Student: An arginine flanked by a serine and a glycine catches the eye on this target, a positive charge on a strand whose neighbours are small or greasy. The target is a putative dinitrogenase iron-molybdenum cofactor biosynthesis protein from Megalodesulfovibrio gigas, and the starting binder is a nanobody.
Target sequence: MRVCLATYGDRMASLLENASELRFYESRAGELDSRGFIPMPRGGPSALAETLHAAGIRSLVCGAVAESYAEHLQRAGIRLSPWIAGNVDHVLEAWLANTLEKLTMPGRRRK
Starting nanobody: EVQLQASGGGLVQPGGSLRLSCAASGITVSTYVMSWYRQAPGKQREVVATILPNGFTGYQDSVEGRFTISRDMAKNTVYLQMNSLKPEDTAVYFCNAYSPASPPEDYWGQGTQVTVSS

Folding the sequences together gives this model.
Amino acid sequence: MRVCLATYGDRMASLLENASELRFYESRAGELDSRGFIPMPRGGPSALAETLHAAGIRSLVCGAVAESYAEHLQRAGIRLSPWIAGNVDHVLEAWLANTLEKLTMPGRRRK
Amino acid sequence: EVQLQASGGGLVQPGGSLRLSCAASGITVSTYVMSWYRQAPGKQREVVATILPNGFTGYQDSVEGRFTISRDMAKNTVYLQMNSLKPEDTAVYFCNAYSPASPPEDYWGQGTQVTVSS
Repeated sequence: MRVCLATYGDRMASLLENASELRFYESRAGELDSRGFIPMPRGGPSALAETLHAAGIRSLVCGAVAESYAEHLQRAGIRLSPWIAGNVDHVLEAWLANTLEKLTMPGRRRK
Repeated sequence: EVQLQASGGGLVQPGGSLRLSCAASGITVSTYVMSWYRQAPGKQREVVATILPNGFTGYQDSVEGRFTISRDMAKNTVYLQMNSLKPEDTAVYFCNAYSPASPPEDYWGQGTQVTVSS
């Protein structure tokens, strides 16, 4: 199982577009491996999707994201886990445990 | 059979330079996510530098500006040029080839020791 986190320093970037780095991870039998990282590409959701595909990543965990940006990524085949905040290590623990929703930013609209 | 042969380590003084090489056989380096990892005694292995199939590169903050990852397609080899070496760079360095194919492919080279000491 593979995932990308859009980060700023050792935390999730509050806004996807402002991320400084994309960090790649793989989980195999509950073990977490770092699979590299790259600076956030310039060029909007098309460049981001292309970069994720080049890394073999189809799942992105991020903070806040504009609706049109998210739709573009989803149309490009990227599964989003948006509105996630916190320290990268905590987010990775939640991802492994399938409990990312517990890290949803305060004020996320409820439907 | 896939093999990654890492070489180029050694003993160097602070401020010195080394170039690590990772010669690959059984795969084409341009179609894999290629990375250099390092492991210092008593520490977990960490990613130092990554180059994606599309040529984009990324570096750990502590080495950015000092280390450069590159590929030579004709030799099917990945390099890590390490400049301005510091004692904190002392570690065993490993090259890794990772394919996102299904099933995933993950290959490791032997480590090469880099020691930065006066």
How does the nanobody meet that arginine?

Tutor: It is the target's R35. Two binder residues in CDR3 reach it: D106 forms a salt bridge with R35 and R28, and Y98 packs on R35 and R2 while hydrogen-bonding to R2 and E26. Nearby, the binder's L52 and F56 in CDR2 cover the target's I38, V33 in CDR1 packs on A55, and framework V47 lies against S34, G36 and F37. Numbers simply run along each chain, with no antibody scheme. The structures and the binding changes alike are a computational model's predictions, not observations.

Student: Take G58→A in CDR2 plus P104→S in CDR3. How does that variant do?

Tutor: It shows a large predicted loss, so the start remains the current lead. G58 only grazes the target's F37, I38 and P39, and P104 only grazes R2 and E26. With both mutations the model finds no pose it trusts. Even a methyl group may crowd the spot where glycine sits, though the pair can't be separated.

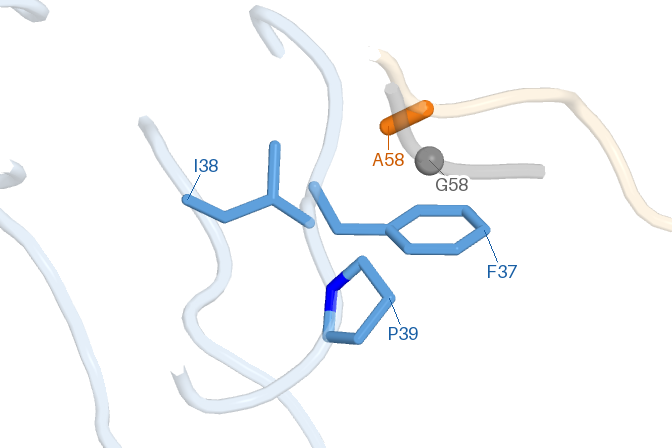
Close-up of G58→A, with the old side chain gray, the new one orange and the target's F37, I38 and P39 blue. Only one of the repeated predictions is pictured each time, with dashes for its possible hydrogen bonds; the text follows the consensus of the predictions, so the two can differ.

Student: And V33→L in CDR1, T57→W in CDR2 and N96→D in CDR3, together?

Tutor: Computed binding goes down, and the lead stays. L33 still packs on the target's A55, and W57 touches I38 and P39 as lightly as T57 did. D96 gains a salt bridge with R35, as opposite charges would allow, but the binder's Y98 loses its hydrogen bond to E26 and its packing there. The new charge pair may not repay that loss.

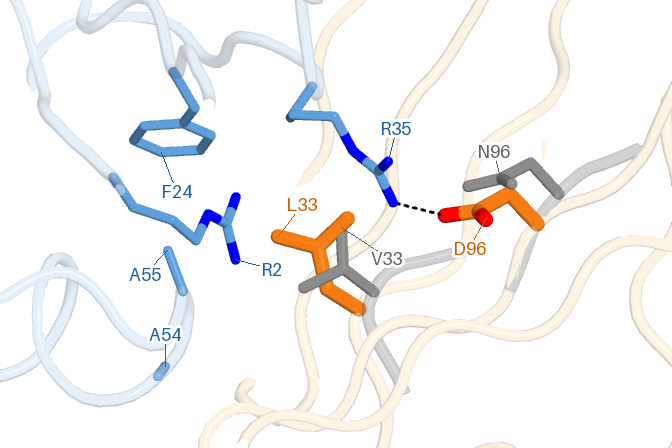
Close-up of V33→L and N96→D beside the target's R2, F24, R35, A54 and A55.

Student: What about two aromatic swaps, F56→Y in CDR2 plus Y98→W in CDR3?

Tutor: This variant comes out ahead in the prediction, so both mutations are carried forward. W98 keeps its packing on the target's R2, E26 and R35 and adds I57; it holds the hydrogen bond to E26 but not the one to R2. Y56 moves from I38 to P41, and the binder's L52 loses A55. Tryptophan's larger aromatic surface may help, but the two mutations came together.

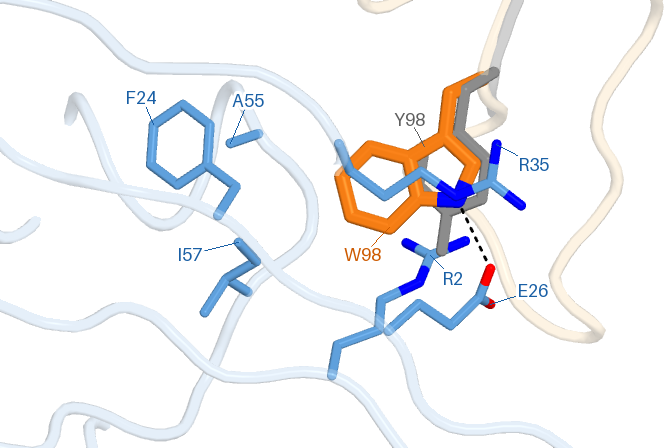
Close-up of Y98→W with the target's R2, F24, E26, R35, A55 and I57.

Student: From that lead, try Y56→P in CDR2, with W98→Y and P104→D in CDR3.

Tutor: Another predicted gain, and all three are carried forward, which returns position 98 to its original tyrosine. P56 packs on the target's I38, a match of nonpolar surfaces. Y98 now packs on R2, R35 and A55, and its side chain hydrogen-bonds to the backbone of A55. The binder's L52 gives up F24 but gains A54 and A55. D104 has no steady contact, so its part in the gain is unexplained.

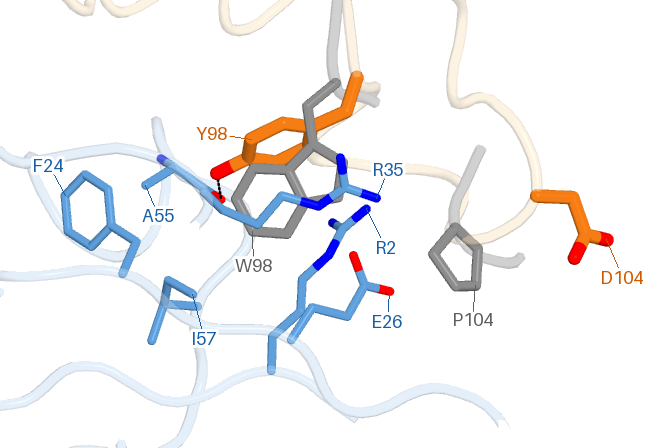
Close-up of W98→Y and P104→D with the target's R2, F24, E26, R35, A55 and I57.

Student: Now G58→V in CDR2 with Y98→W and S99→N in CDR3?

Tutor: That is predicted to be very harmful, and the current lead stands. In the lead, the backbone of S99 hydrogen-bonds to the target's R2, next to the contacts Y98 makes. The variant has no reliable pose, so its contacts can't be compared. Valine's bulk in place of glycine is one plausible cause.

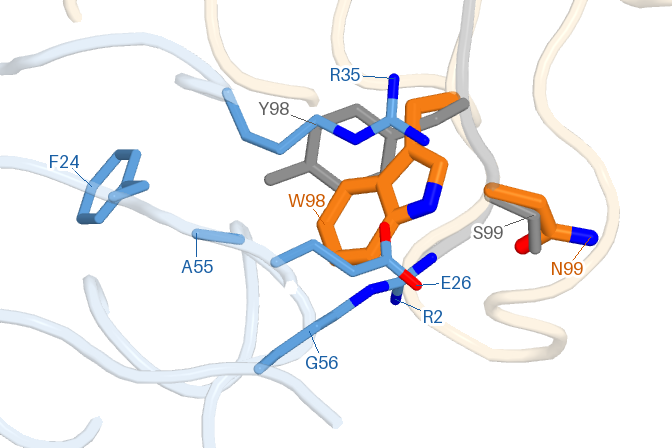
Y98→W and S99→N laid onto the earlier design's pose, near the target's R2, F24, E26, R35, A55 and G56.

Student: Further along CDR3, how about S102→N plus P103→L?

Tutor: The model sees no clear change, so neither is adopted. N102 brushes the target's R2 just as S102 did. L103 packs on R2, where P103 only grazed R2 and E26. Leucine's extra nonpolar contact with a charged residue may be worth little.

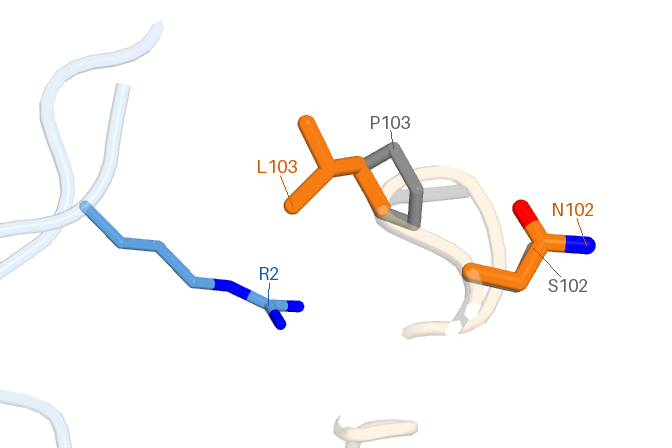
Close-up of S102→N and P103→L beside the target's R2.

Student: And G58→S plus Y59→I in CDR2, with Y98→D in CDR3?

Tutor: It falls far behind in the prediction, and the lead holds. The lead's Y98 packs on the target's R2, R35 and A55, while Y59 only skims E21 and F37. No dependable pose emerges for the variant. Aspartate lacks the aromatic ring that does this packing, but the change at G58 could equally be to blame.

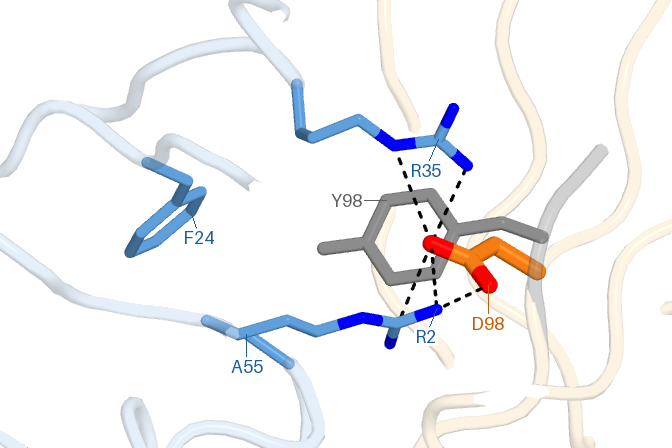
Close-up of Y98→D with the target's R2, F24, R35 and A55.

Student: Suppose S35→Y in CDR1 joins T50→S in CDR2 and Y98→L in CDR3.

Tutor: Computed binding drops sharply; nothing is kept. Y35 does gain packing on the target's R35 and a hydrogen bond to its backbone. But L98 loses A55, S50 loses its packing on G36, and the binder's V47 loses S34 and F37. Leucine has no hydroxyl to replace tyrosine's hydrogen bond, which may be part of the cost.

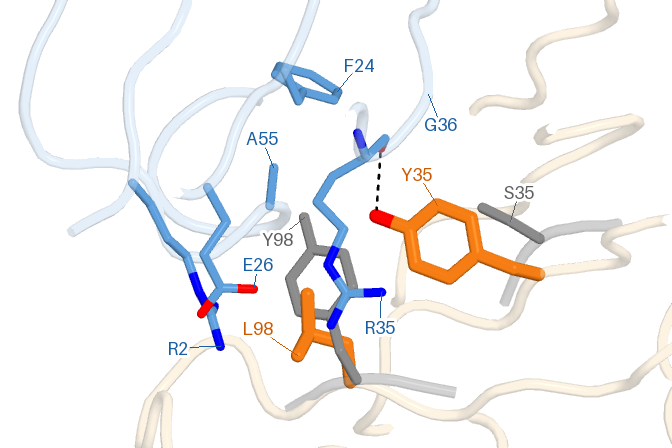
Close-up of S35→Y and Y98→L with the target's R2, F24, E26, R35, G36 and A55.

Student: Y59→L in CDR2, plus S99→P and P100→G in CDR3?

Tutor: This one is less likely to bind, by the model, so the lead is unchanged. L59 touches the target's E21 and F37 as faintly as Y59 did. The backbone hydrogen bond to R2 passes from residue 99 to G100, but the packing of P100 on A54 disappears, as does that of Y98 on A55. Glycine has no side chain to cover A54, a likely part of the loss.

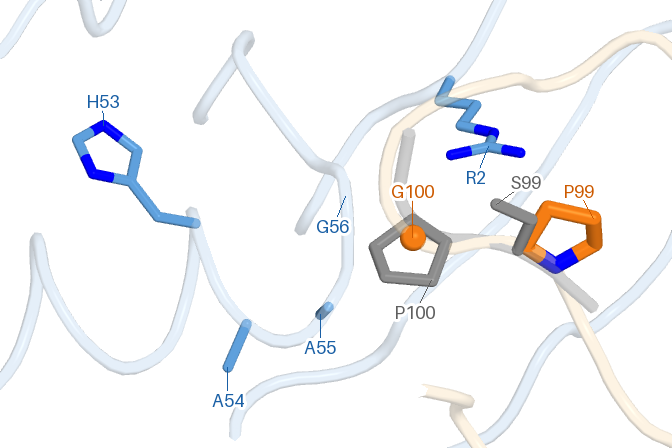
Close-up of S99→P and P100→G with the target's R2, H53, A54, A55 and G56.

Student: What if L52→N in CDR2 is paired with Y98→G in CDR3?

Tutor: A large predicted loss, and the lead stays. L52 packs on the target's I38, A54 and A55, a nonpolar patch, and Y98 covers R2, R35 and A55. The variant yields no trustworthy pose. Polar asparagine probably suits that patch poorly, and glycine removes the aromatic ring altogether.

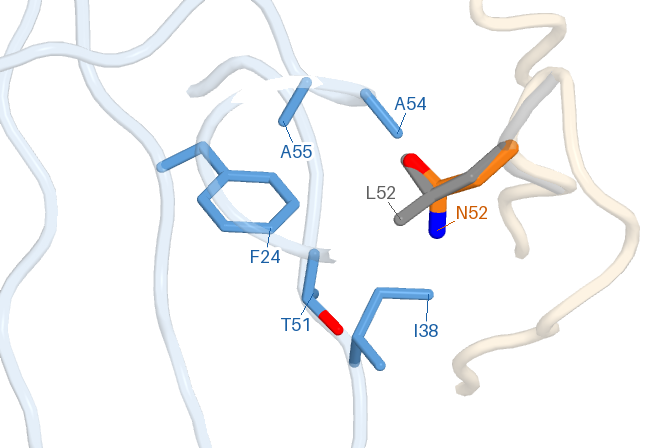
L52→N laid onto the earlier design's pose, with the target's F24, I38, T51, A54 and A55.

Student: Then P56→I in CDR2 with Y98→W and E105→D in CDR3?

Tutor: It comes out behind in the prediction and is dropped. I56 still packs on the target's I38, and position 105 has no steady contact either way. W98 regains E26, by packing and a hydrogen bond, but loses A55, and the binder's L52 loses A54. Reduced cover over the two alanines may explain the result.

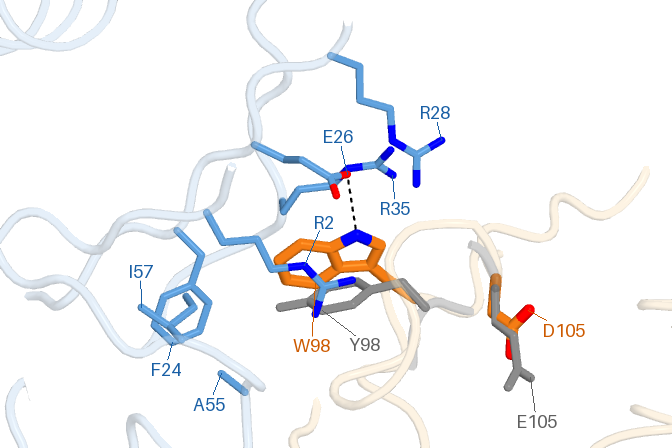
Close-up of Y98→W and E105→D with the target's R2, F24, E26, R28, R35, A55 and I57.

Student: P53→I and Y59→E in CDR2, with N96→D in CDR3?

Tutor: Harmful, by the model's reckoning, so the lead survives. I53 packs on the target's A54 as P53 did, and D96 again forms a salt bridge with R35. The binder's T50 even gains a hydrogen bond to the backbone of F37. E59 keeps only a faint touch on F37. These contacts don't explain the loss.

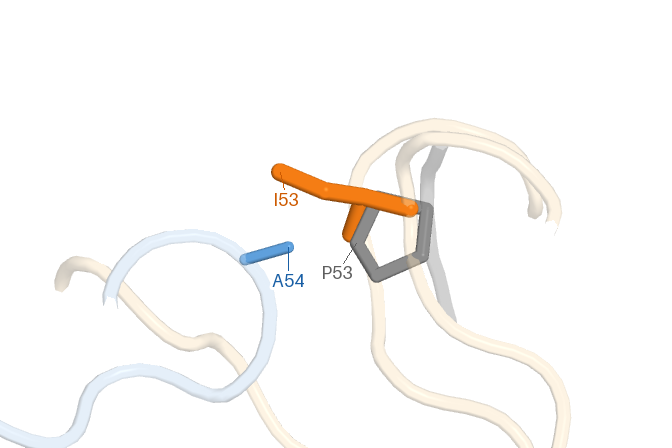
Close-up of P53→I against the target's A54.

Student: Try S35→T in CDR1, T50→S in CDR2 and Y98→H in CDR3.

Tutor: Computed binding goes down, and the lead is kept. T35 grazes the target's R35 as S35 did, while S50 no longer packs on G36. H98 hydrogen-bonds to R2 and E26 but packs only on R35, losing R2 and A55. Histidine's smaller ring may offer too little packing surface.

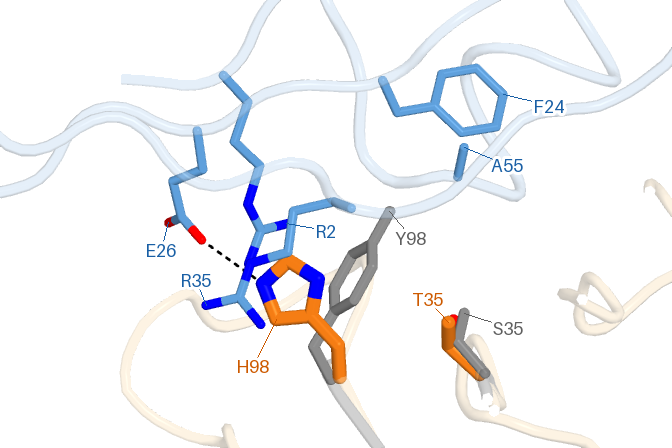
Close-up of S35→T and Y98→H with the target's R2, F24, E26, R35 and A55.

Student: G58→F in CDR2 plus Y98→W in CDR3?

Tutor: Much less likely to bind, by the model; the lead remains. No convincing pose appears, so the contacts of Y98 and the light touch of G58 on the target's F37, I38 and P39 have no counterparts to compare. A bulky phenylalanine in glycine's place is a reasonable suspect.

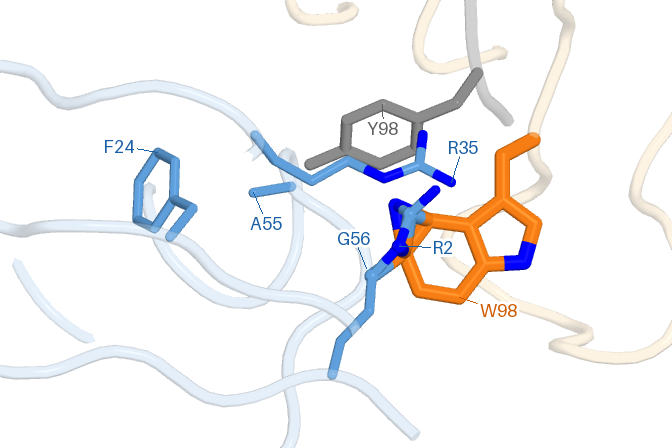
Close-up of Y98→W with the target's R2, F24, R35, A55 and G56.

Student: How about T50→M in CDR2 with S102→R and D106→T in CDR3?

Tutor: Predicted to be harmless, but no improvement, so it isn't adopted. M50 spreads over the target's F24, G36, F37 and I38, where T50 packed only on G36. T106 gives up the salt bridge with R28 and R35, and R102 merely brushes R2. Methionine's added nonpolar contact may offset the lost charge pairing.

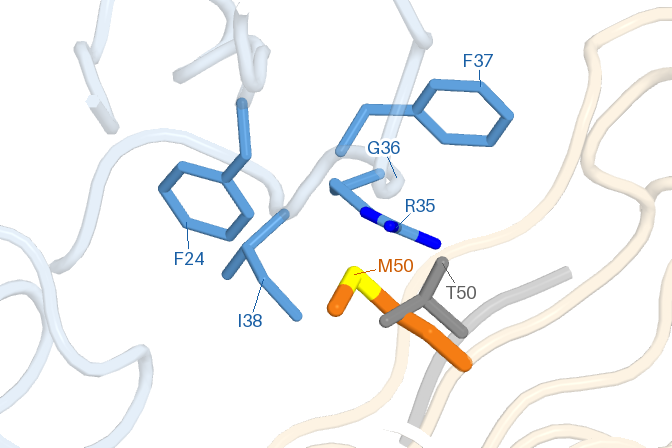
Close-up of T50→M with the target's F24, R35, G36, F37 and I38.

Student: L52→I in CDR2 and Y98→F in CDR3 look like small changes. What happens?

Tutor: A predicted loss, and the lead stays. I52 holds the target's I38 but loses A54 and A55. F98 packs on R2 and R35 but not A55, and without a hydroxyl it can't make tyrosine's hydrogen bond to the A55 backbone. That missing bond may contribute.

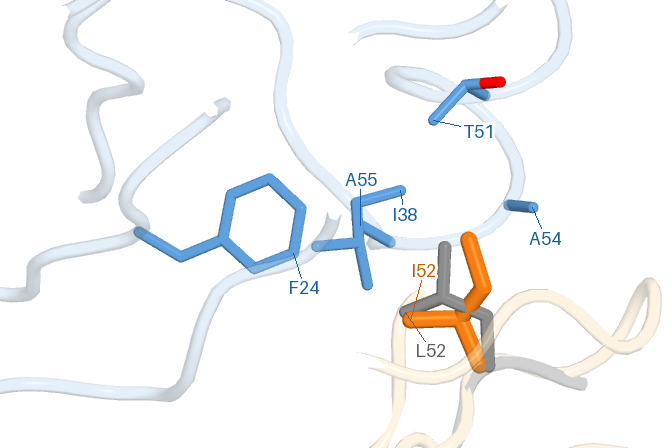
Close-up of L52→I with the target's F24, I38, T51, A54 and A55.

Student: Y59→H in CDR2 plus P103→D in CDR3?

Tutor: The prediction barely moves, so the lead is retained. H59 touches the target's E21 and F37 as lightly as Y59. D103 forms a salt bridge with R2 but also sits near the like-charged E26, and the two effects may cancel.

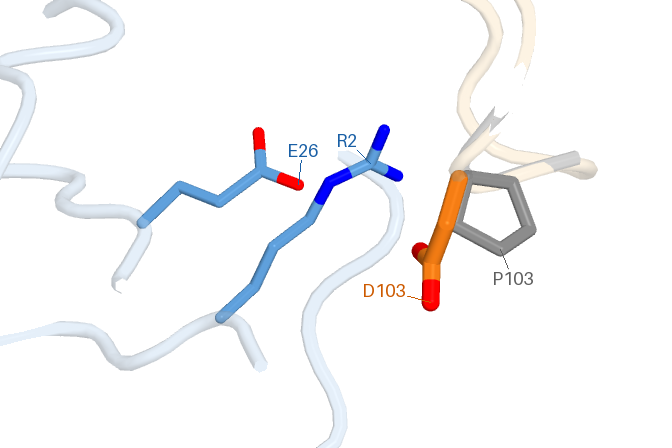
Close-up of P103→D between the target's R2 and E26.

Student: Two polar-residue swaps in CDR3, N96→V and D106→Q?

Tutor: The variant lands behind in the prediction and is set aside. V96 loses even the faint touch N96 had on the target's R35. Q106 only grazes R28, because an uncharged side chain can't keep the salt bridge. Packing of the binder's L52 on A54 and Y98 on A55 goes too.

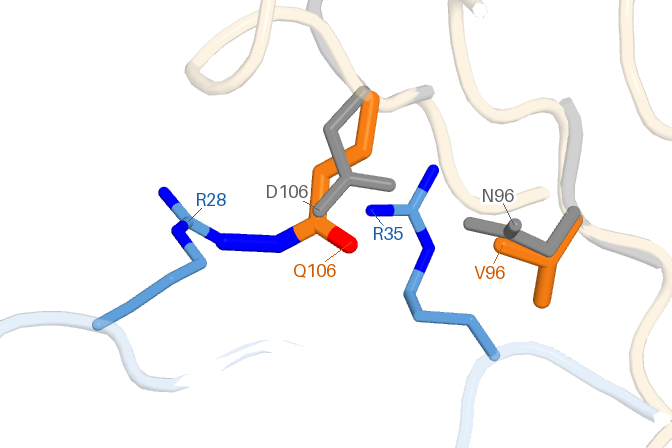
Close-up of N96→V and D106→Q with the target's R28 and R35.

Student: And G58→V with Y59→N, both in CDR2?

Tutor: Once more a large predicted loss, with no pose to rely on, and the lead is unchanged. Both residues touch the target only lightly in the lead, around E21, F37, I38 and P39, so lost contacts alone don't explain the size of the drop. Bulk at position 58 may disturb the loop itself.

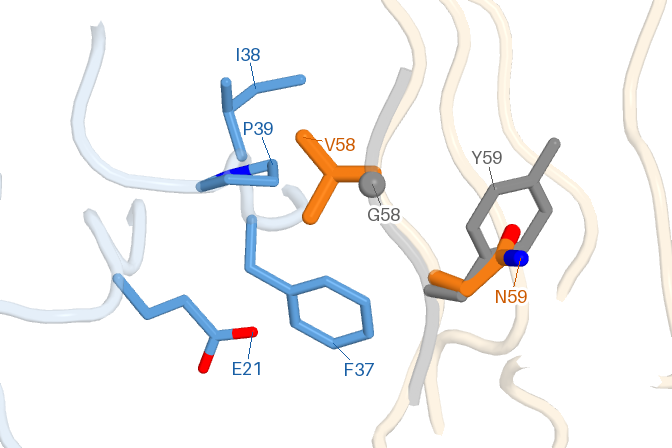
G58→V and Y59→N laid onto the earlier design's pose, with the target's E21, F37, I38 and P39.

Student: Which design stands as the best, then?

Tutor: The one carrying F56→P and P104→D relative to the start, with Y98 back in place. It is predicted to bind far better than the starting nanobody.
Best design: EVQLQASGGGLVQPGGSLRLSCAASGITVSTYVMSWYRQAPGKQREVVATILPNGPTGYQDSVEGRFTISRDMAKNTVYLQMNSLKPEDTAVYFCNAYSPASPDEDYWGQGTQVTVSS

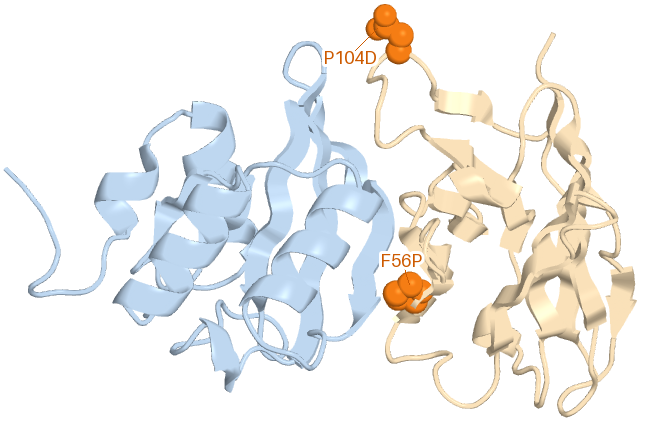
The whole complex, target pale blue and binder pale orange, with the side chains that differ from the start as orange spheres.

Student: So what does this target want from a binder?

Tutor: The predictions favor an aromatic residue with a hydroxyl at position 98, set over the target's R2, R35 and A55. Tryptophan there took part in one gain from the start, but every replacement of Y98 in the later lead came with a loss, always alongside other mutations. At 52 they favor leucine over I38, A54 and A55; isoleucine and asparagine both appeared in losing variants. Position 56 suits a compact nonpolar residue on I38, with proline in the best design.

Keep G58 free of any side chain: alanine, serine, valine and phenylalanine all came with large predicted losses, though never alone. An acid at 106 suits R28 and R35, yet its loss was tolerated when T50→M came along, so it isn't proven essential. Position 50 accepts methionine, while serine appeared only in losses. Positions 102 and 103 look tolerant. Finally, don't count on a new salt bridge by itself: N96→D gained one with R35 twice, and both variants were still predicted to bind less well.